The target was a KTSC domain-containing protein from Burkholderiales.

Target sequence: MRFLALAAIAALYQVAAAETVQVKYHGAVSLDSFACSDVRENSDVSRICYDKAERYMVIQLKATNYHYCEIDAATVQALLSSSSKRQFFQSRIRGSGSDGPFDCRTHPIPKKYRQ

Starting nanobody (VHH), numbered sequentially rather than by an antibody scheme: QVQLVETGGGLVQPGGSLRLSCTASGFTVSKANMNWVRQAPGKGLEWLSGIGGILDTTYYADSVKGRFTISRDNAKNTLYLQMNSLQPDDTAVYFCAKSRDSPSYGKPDVDANDYWGQGTQVTVSS

Predicted structure:
């Protein structure tokens, strides 16, 4: 019986189950369509996740996940390349909080991530 | 069960070319920070090249810039290193590695790699 070999090949190529995180003031978000990087710098930023197609970022500050909406790839690349991710995040992404340039209260959450 | 398997090493003459492959299982290469690292005989680990998982930004050590090209094929879940203009001092075991770290400085710390392949030998000799 040779049709079992095809199933075995498919089983060897397994992606780990998608992680779900709690996003403050929003709820559970599946990271399945995100790409994530940890941050080993001595900073409060511990992880950055981005769904490029949806322009949607989830950033972990210490133990808490926050989200940012309609955030472009160039801004995310600049964050990833910055020598101080905390300073970049505070000044260029968070800005003045609820009036910030990517705040999800004033920029729509992608349909994919709405409750 | 993250696994990385390098292939494509071998013996090549000076000035020659090789393409290394790193086939991954247990994660998606196109979403991971991936690196190539080598170890020459009697030497420490040398980071060569990386590609970012969040965005497809590529990074190169000065020693290989212009000669080596990192790429990946999402359909095959495979990372590549195209190596041109090979010289005897490129002789080493070549590893692919997966890191969870952000490539914040364009040269990831080799100690930040979480998973390594077994390596493939490249020998450049007449």
């Amino acid at each position: 019986m040779r049709f079992l070999a095809l199933a075995a090949i498919a089983a060897l190529y397994q992606v780990a189950a998608a992680e779900t995180v709690q996003v403050k003031y929003h709820g559970a978000v599946s990271l399945d369509s995100f790409a994530c990087s940890d941050v080993r710098e001595n900073s409060d930023v511990s992880r950055i996740c981005y769904d490029k197609a949806e322009r949607y970022m989830v950033i972990q500050l210490k133990a808490t996940n926050y989200h940012y909406c309609e955030i472009d790839a160039a801004t995310v690349q600049a964050l990833l390349s910055s020598s101080s991710k905390r300073q970049f995040f505070q000044s260029r992404i968070r800005g003045s909080g609820s009036d910030g340039p990517f705040d999800c209260r004033t920029h729509p959450i992608p349909k994919k991530y709405r409750q | 069960q993250v696994q990385l398997v390098e292939t494509g090493g071998g013996l090549v003459q000076p000035g020659g070319s090789l393409r290394l492959s790193c086939t991954a299982s247990g994660f998606t290469v196109s979403k991971a920070n991936m690196n190539w690292v080598r170890q020459a005989p009697g030497k420490g680990l040398e980071w060569l090249s990386g590609i970012g998982g969040i965005l497809d930004t590529t990074y190169y050590a000065d020693s290989v810039k212009g000669r080596f090209t990192i790429s990946r094929d999402n359909a095959k879940n495979t990372l590549y290193l195209q190596m041109n203009s090979l010289q005897p001092d490129d002789t080493a075991v070549y590893f692919c590695a997966k890191s969870r770290d952000s490539p914040s400085y364009g040269k990831p710390d080799v100690d930040a790699n979480d998973y390594w392949g077994q390596g493939t030998q490249v020998t450049v000799s007449s």

All structures and binding effects described here were computed, and none was measured.

The first step was S102F in the binder's CDR3, where the serine backbone formed a hydrogen bond with the backbone of target D38. Predicted binding was essentially unchanged, and the starting design remained the baseline. F102 rested against target L80, and its backbone bonded to target S37 instead. The added hydrophobic contact may only have offset the cost of rearranging the loop.

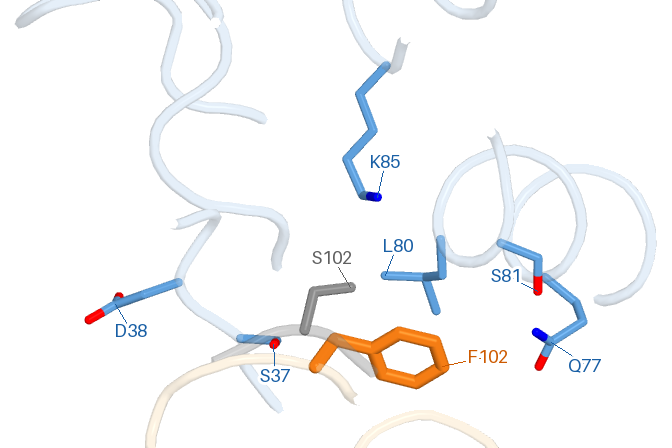
S102F near target S37, D38, Q77 and L80, with the old side chain in gray, the new one in orange and target residues in blue. Here and below, any dashes link polar atoms that lie close in one sampled model; the text goes by what most predictions agree on, which may be fewer bonds.

S102Y put a tyrosine in place of the same serine, the backbone partner of target D38. This brought neither a predicted gain nor a loss, so serine stayed. Y102 lay against target S37 and L80 and hydrogen-bonded to Q77, but its bond to D38 was gone, as was the packing of binder A112 against target R40. Both aromatic residues appeared to trade one set of contacts for another of similar worth.

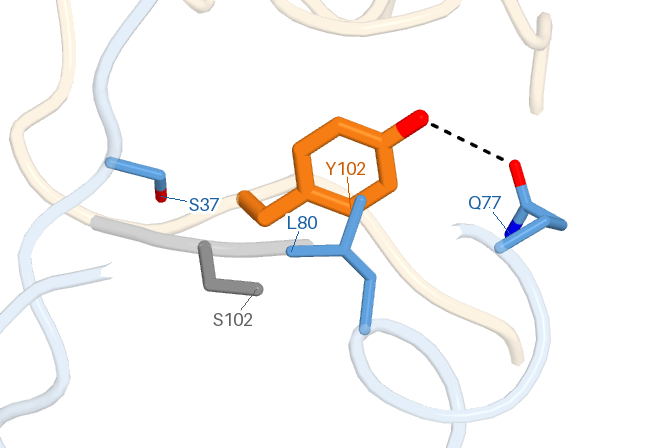
S102Y beside target S37, Q77 and L80, with the old binder superimposed on the new pose.

T58I changed a CDR2 threonine that had no consistent contact with the target. The prediction stayed level with the baseline, and the substitution was not kept. Isoleucine did not engage the target either, which probably explained the indifference.

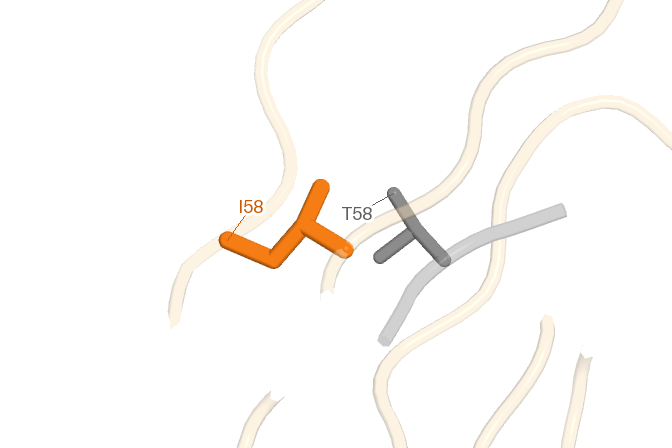
T58I, with no target residue near enough to be shown.

I54M replaced a CDR2 isoleucine that sat against a largely hydrophobic patch, formed by target A35, C36, I48 and Y50 in the strands and L80 in a helix. The result was a large predicted loss, and I54 was retained. The variant could not be placed reliably on the target, so its contacts were unknown. The compact, β-branched isoleucine plausibly suited the patch better than a longer, more flexible chain.

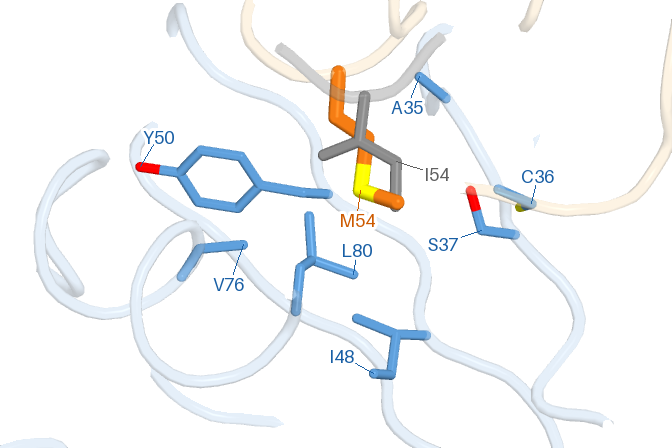
I54M with target A35, C36, I48, Y50 and L80.

The next step, R100Y, concerned a CDR3 arginine that engaged target D38 through a salt bridge, packing and a hydrogen bond between the backbones. A predicted loss followed, leaving the baseline as it was. No dependable binding pose emerged, but tyrosine carries no positive charge, and removal of the pairing with the aspartate was a likely cause.

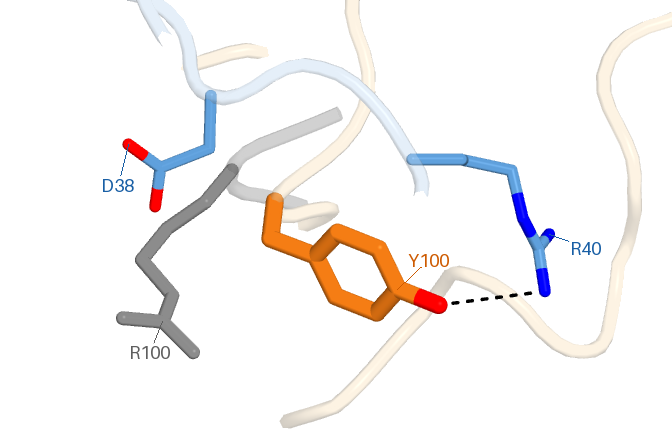
R100Y with target D38 and R40.

In CDR2, T57F replaced a threonine that both hydrogen-bonded to and lay against Q77, on a target helix. It gave a predicted loss and was dropped. The modelled pose was too uncertain to interpret. Phenylalanine lacks the threonine hydroxyl, and its ring may also have been too bulky for the site.

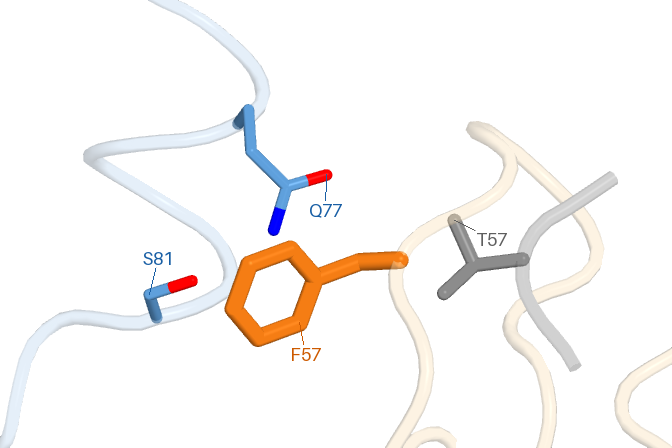
T57F with target Q77 and S81.

T57L exchanged that same partner of target Q77 for an aliphatic residue. This too was a predicted loss, and threonine stayed. Again the binder's placement was uncertain. Since a smaller nonpolar side chain also fell short, the missing hydrogen bond seemed a likelier common cause than ring size alone.

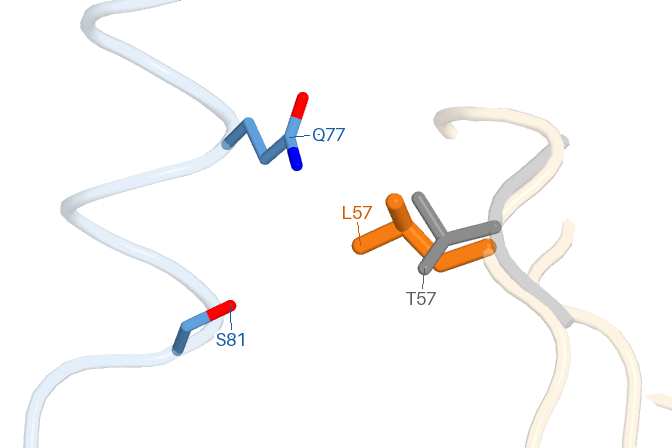
L57 of the T57L variant, shown with target Q77 and S81.

D101I altered a CDR3 aspartate that lay against R40, in a target loop, and formed a salt bridge with it. The step produced a predicted gain and became the baseline. I101 packed against both D38 and R40 of the target. Elsewhere, binder K31 gained contact with target S33, and binder N33 moved its hydrogen bond from target S37 to the backbone of C36. Binder T57 and A112 lost their packing against target Q77 and R40, respectively. An exposed salt bridge often contributes little, because both charges are well solvated when apart. Isoleucine may have offered more by covering the nonpolar parts of the target side chains, while also removing a negative charge near D38.

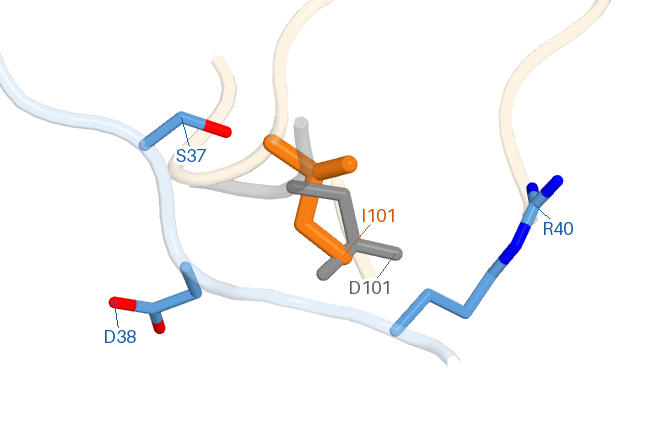
D101I with target S37, D38 and R40.

On the D101I baseline, N113F changed a CDR3 asparagine that made no lasting contact with the target. A further predicted gain resulted, and the substitution was carried forward. F113 had no stable target contact either. Binder N33 returned from the target C36 backbone to S37, binder S102 bonded to S37 through its side chain in place of its backbone, and binder K31 left target S33. These small shifts did not clearly explain the gain, although an indirect effect on the shape of CDR3 was possible.

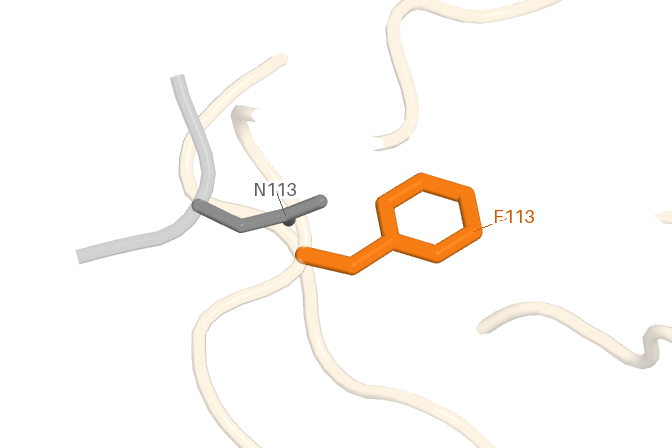
N113F, with no target residue within drawing distance.

A112Y, added to D101I+N113F, enlarged a CDR3 alanine that by then only grazed target R40. The outcome was a predicted gain, making this variant the baseline. Y112 packed against R40, and the backbone of binder S102 regained its hydrogen bond to target S37. Aromatic rings pair well with the flat, cationic end of arginine, so tyrosine probably supplied a useful surface that alanine was too short to provide.

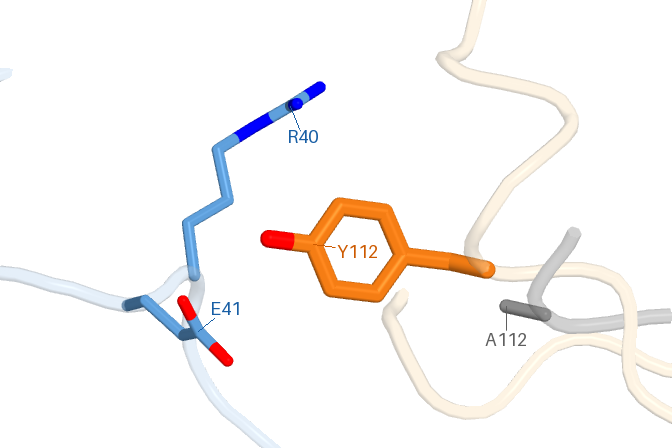
A112Y with target R40 and E41.

D111G removed the side chain of the neighboring CDR3 aspartate, which had no persistent partner on the target. Predicted binding held about steady, and the baseline kept D111. Glycine likewise made no regular contact, suggesting that this side chain and its charge mattered little to the interface.

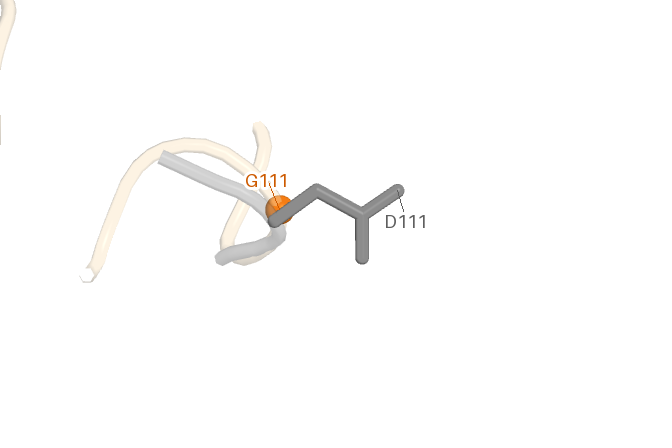
D111G, with no target residue close enough to appear.

In CDR1, K31R replaced a lysine that hydrogen-bonded to the backbone of target D32 and leaned on A35. The substitution registered as a predicted loss and was set aside. R31 kept both interactions and also reached target S33. Further off, binder S104 bonded to the target L80 backbone and binder Y105 met target R40, but binder L55 lost target V76. Binder N33 and S102 gave up side-chain hydrogen bonds to target S37, with N33 turning to the C36 backbone. Positive charge alone was apparently insufficient, and accommodating the larger arginine may have disturbed the fit elsewhere.

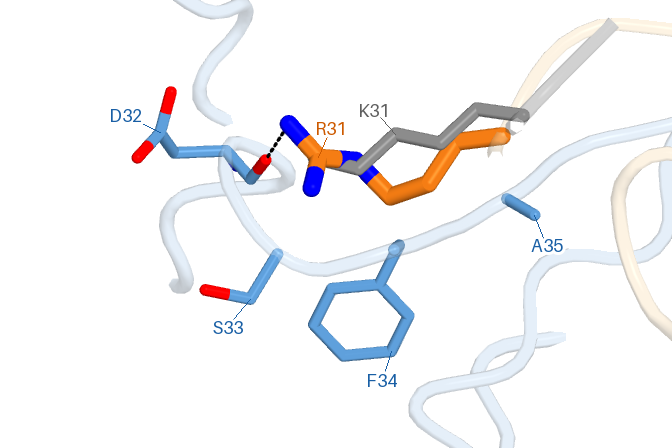
K31R with target D32, S33, F34 and A35.

K31Y put an aromatic ring where the lysine had contacted target D32 and A35. The predicted loss was large, and lysine was kept. The binder adopted a different pose, in which Y31 lay against target K52 and A53. This suggested that the lysine's bond to the D32 backbone helped set the binder's orientation, and that tyrosine could not reproduce it.

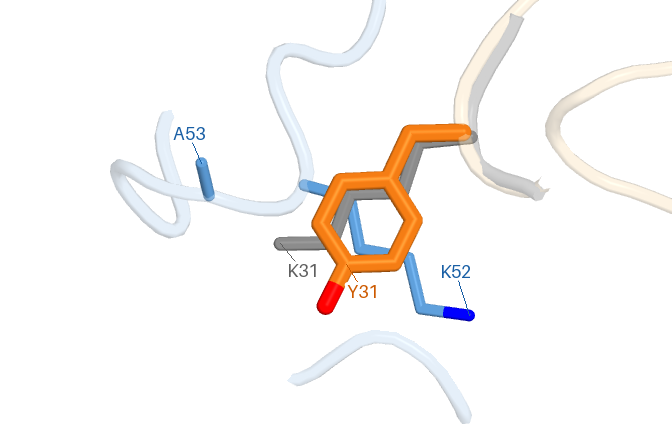
K31Y beside target K52 and A53, with the old binder overlaid on the new pose.

G53F introduced a side chain at a CDR2 glycine that only brushed target A35. It led to a predicted loss and was not adopted. F53 contacted target A35, C36 and S37, but the pose shifted. Binder I54 was displaced from target A35 and C36 toward A73 and V76, with its backbone bonding to target K52, and binder K31 lost its bond to target D32. The ring seemed to compete for surface that I54 already used well.

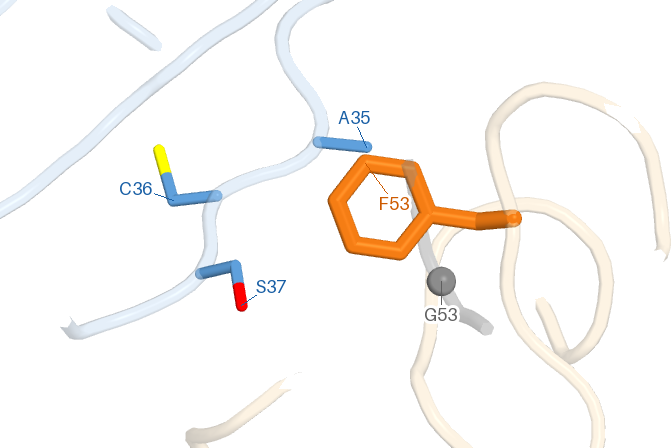
G53F with target A35, C36 and S37.

I54M was then tested on the D101I+A112Y+N113F baseline, where the isoleucine touched target A35, C36, S37, I48, Y50 and L80. Here it gave a plain predicted loss, and isoleucine again stayed. M54 reached the same target residues. Around it, binder L55 lost target K52, the side chains of binder N33 and S102 let go of target S37, and binder K31 and N33 picked up target S33 and the C36 backbone, respectively. The two tests together pointed to side-chain shape and rigidity as important at this patch, beyond hydrophobicity alone.

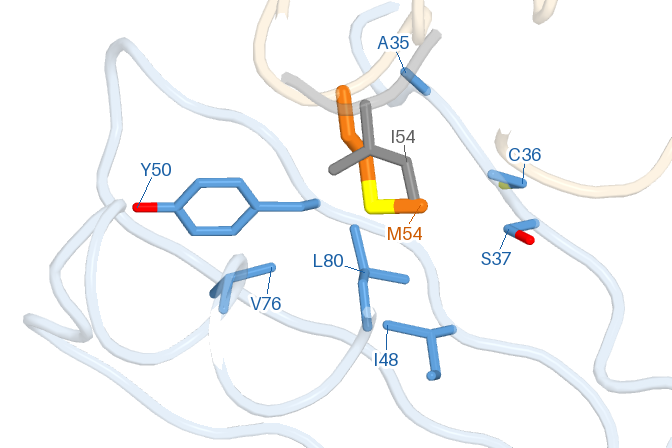
I54M among target A35, C36, S37, I48, Y50 and L80.

K31N placed a shorter, neutral residue at the lysine that bonded to the target D32 backbone and touched A35. A large predicted loss ruled it out. N31 still touched A35 but made no bond to D32, and the pose shifted. Binder I54 slid from target C36 and S37 toward V76, while binder N33 and Y105 found backbone partners at target C36 and R40. Taken with the arginine and tyrosine variants, this implied that the site favored lysine's combination of reach, slimness and a charged hydrogen-bond donor.

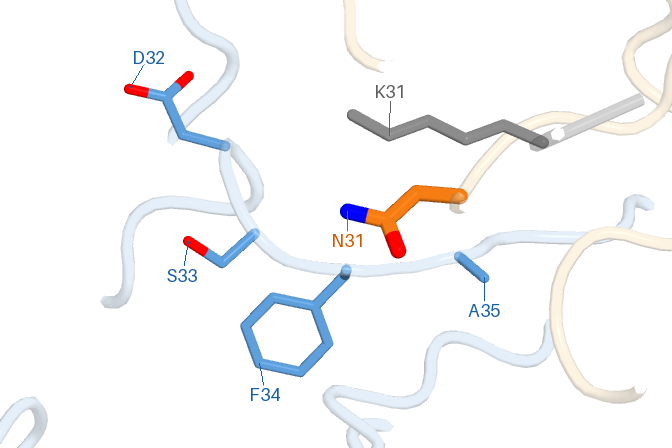
K31N alongside target D32, S33, F34 and A35.

I101W enlarged the CDR3 isoleucine that now lay across target D38, V39 and R40. The step ended in a large predicted loss, and the baseline kept I101. Tryptophan contacted the same residues, but the adjacent binder S102 lost its backbone and side-chain hydrogen bonds to target S37. The bulky indole may have pushed the loop out of position, so the advantage of isoleucine over aspartate probably depended on moderate size as well as nonpolar character.

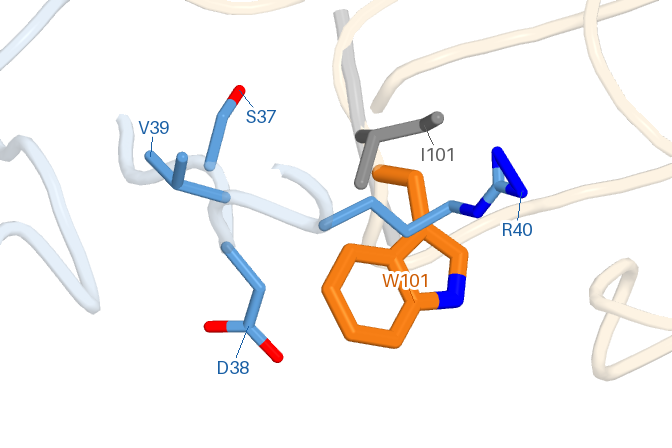
I101W with target S37, D38, V39 and R40.

T57S removed a methyl group from the CDR2 threonine, which in this baseline both bonded to and packed against target Q77. The predicted loss was large, and the substitution was discarded. S57 preserved the hydrogen bond but not the packing. Binder N33 switched from target S37 to the C36 backbone, and binder S102 lost its side-chain bond to S37. Alongside the earlier phenylalanine and leucine results, this suggested that the position needed both the hydroxyl and the methyl of threonine.

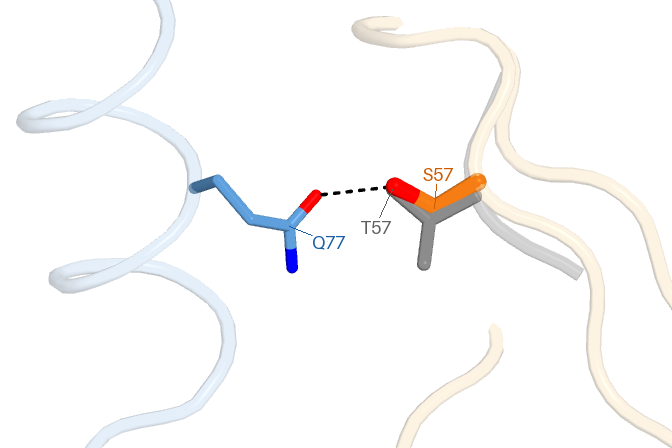
T57S with target Q77.

The best design in the series was D101I+A112Y+N113F, which showed a large predicted gain over the start and a confidently modelled interface.

Final sequence: QVQLVETGGGLVQPGGSLRLSCTASGFTVSKANMNWVRQAPGKGLEWLSGIGGILDTTYYADSVKGRFTISRDNAKNTLYLQMNSLQPDDTAVYFCAKSRISPSYGKPDVDYFDYWGQGTQVTVSS

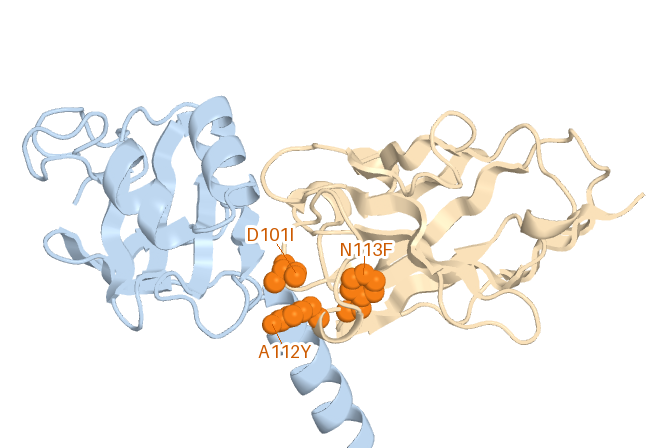
The whole final complex, with the target in pale blue, the binder in pale orange and the side chains of D101I+A112Y+N113F as orange spheres.

Overall, the predictions favored a binder whose CDR2 covered the target's strand and helix surface with branched aliphatic residues. Binder I54 sat on the patch around target I48, Y50 and L80, and binder L55, which was never varied, lay against target Y50, K52, A73, V76 and Q77. Around this core, the preferred binder residues were threonine at 57 for target Q77 and lysine at 31 for the target D32 backbone. Binder N33 and Y59, also unvaried, added hydrogen bonds to target S37 and Q77.

In CDR3, the predictions favored arginine at 100 to pair with target D38, a medium-sized hydrophobic residue at 101 across target D38 to R40, and tyrosine at 112 against R40. Phenylalanine at 113 helped for reasons the contacts did not reveal. Binder S102 bonded to target S37 in the final model, although aromatic residues had been tolerated there in the starting design, and the substitutions tried at 58 and 111 made little difference. The predictions disfavored bulky residues at binder positions 53 and 101, methionine at 54, tyrosine at 100, and every tested replacement of K31 or T57, including the chemically conservative ones.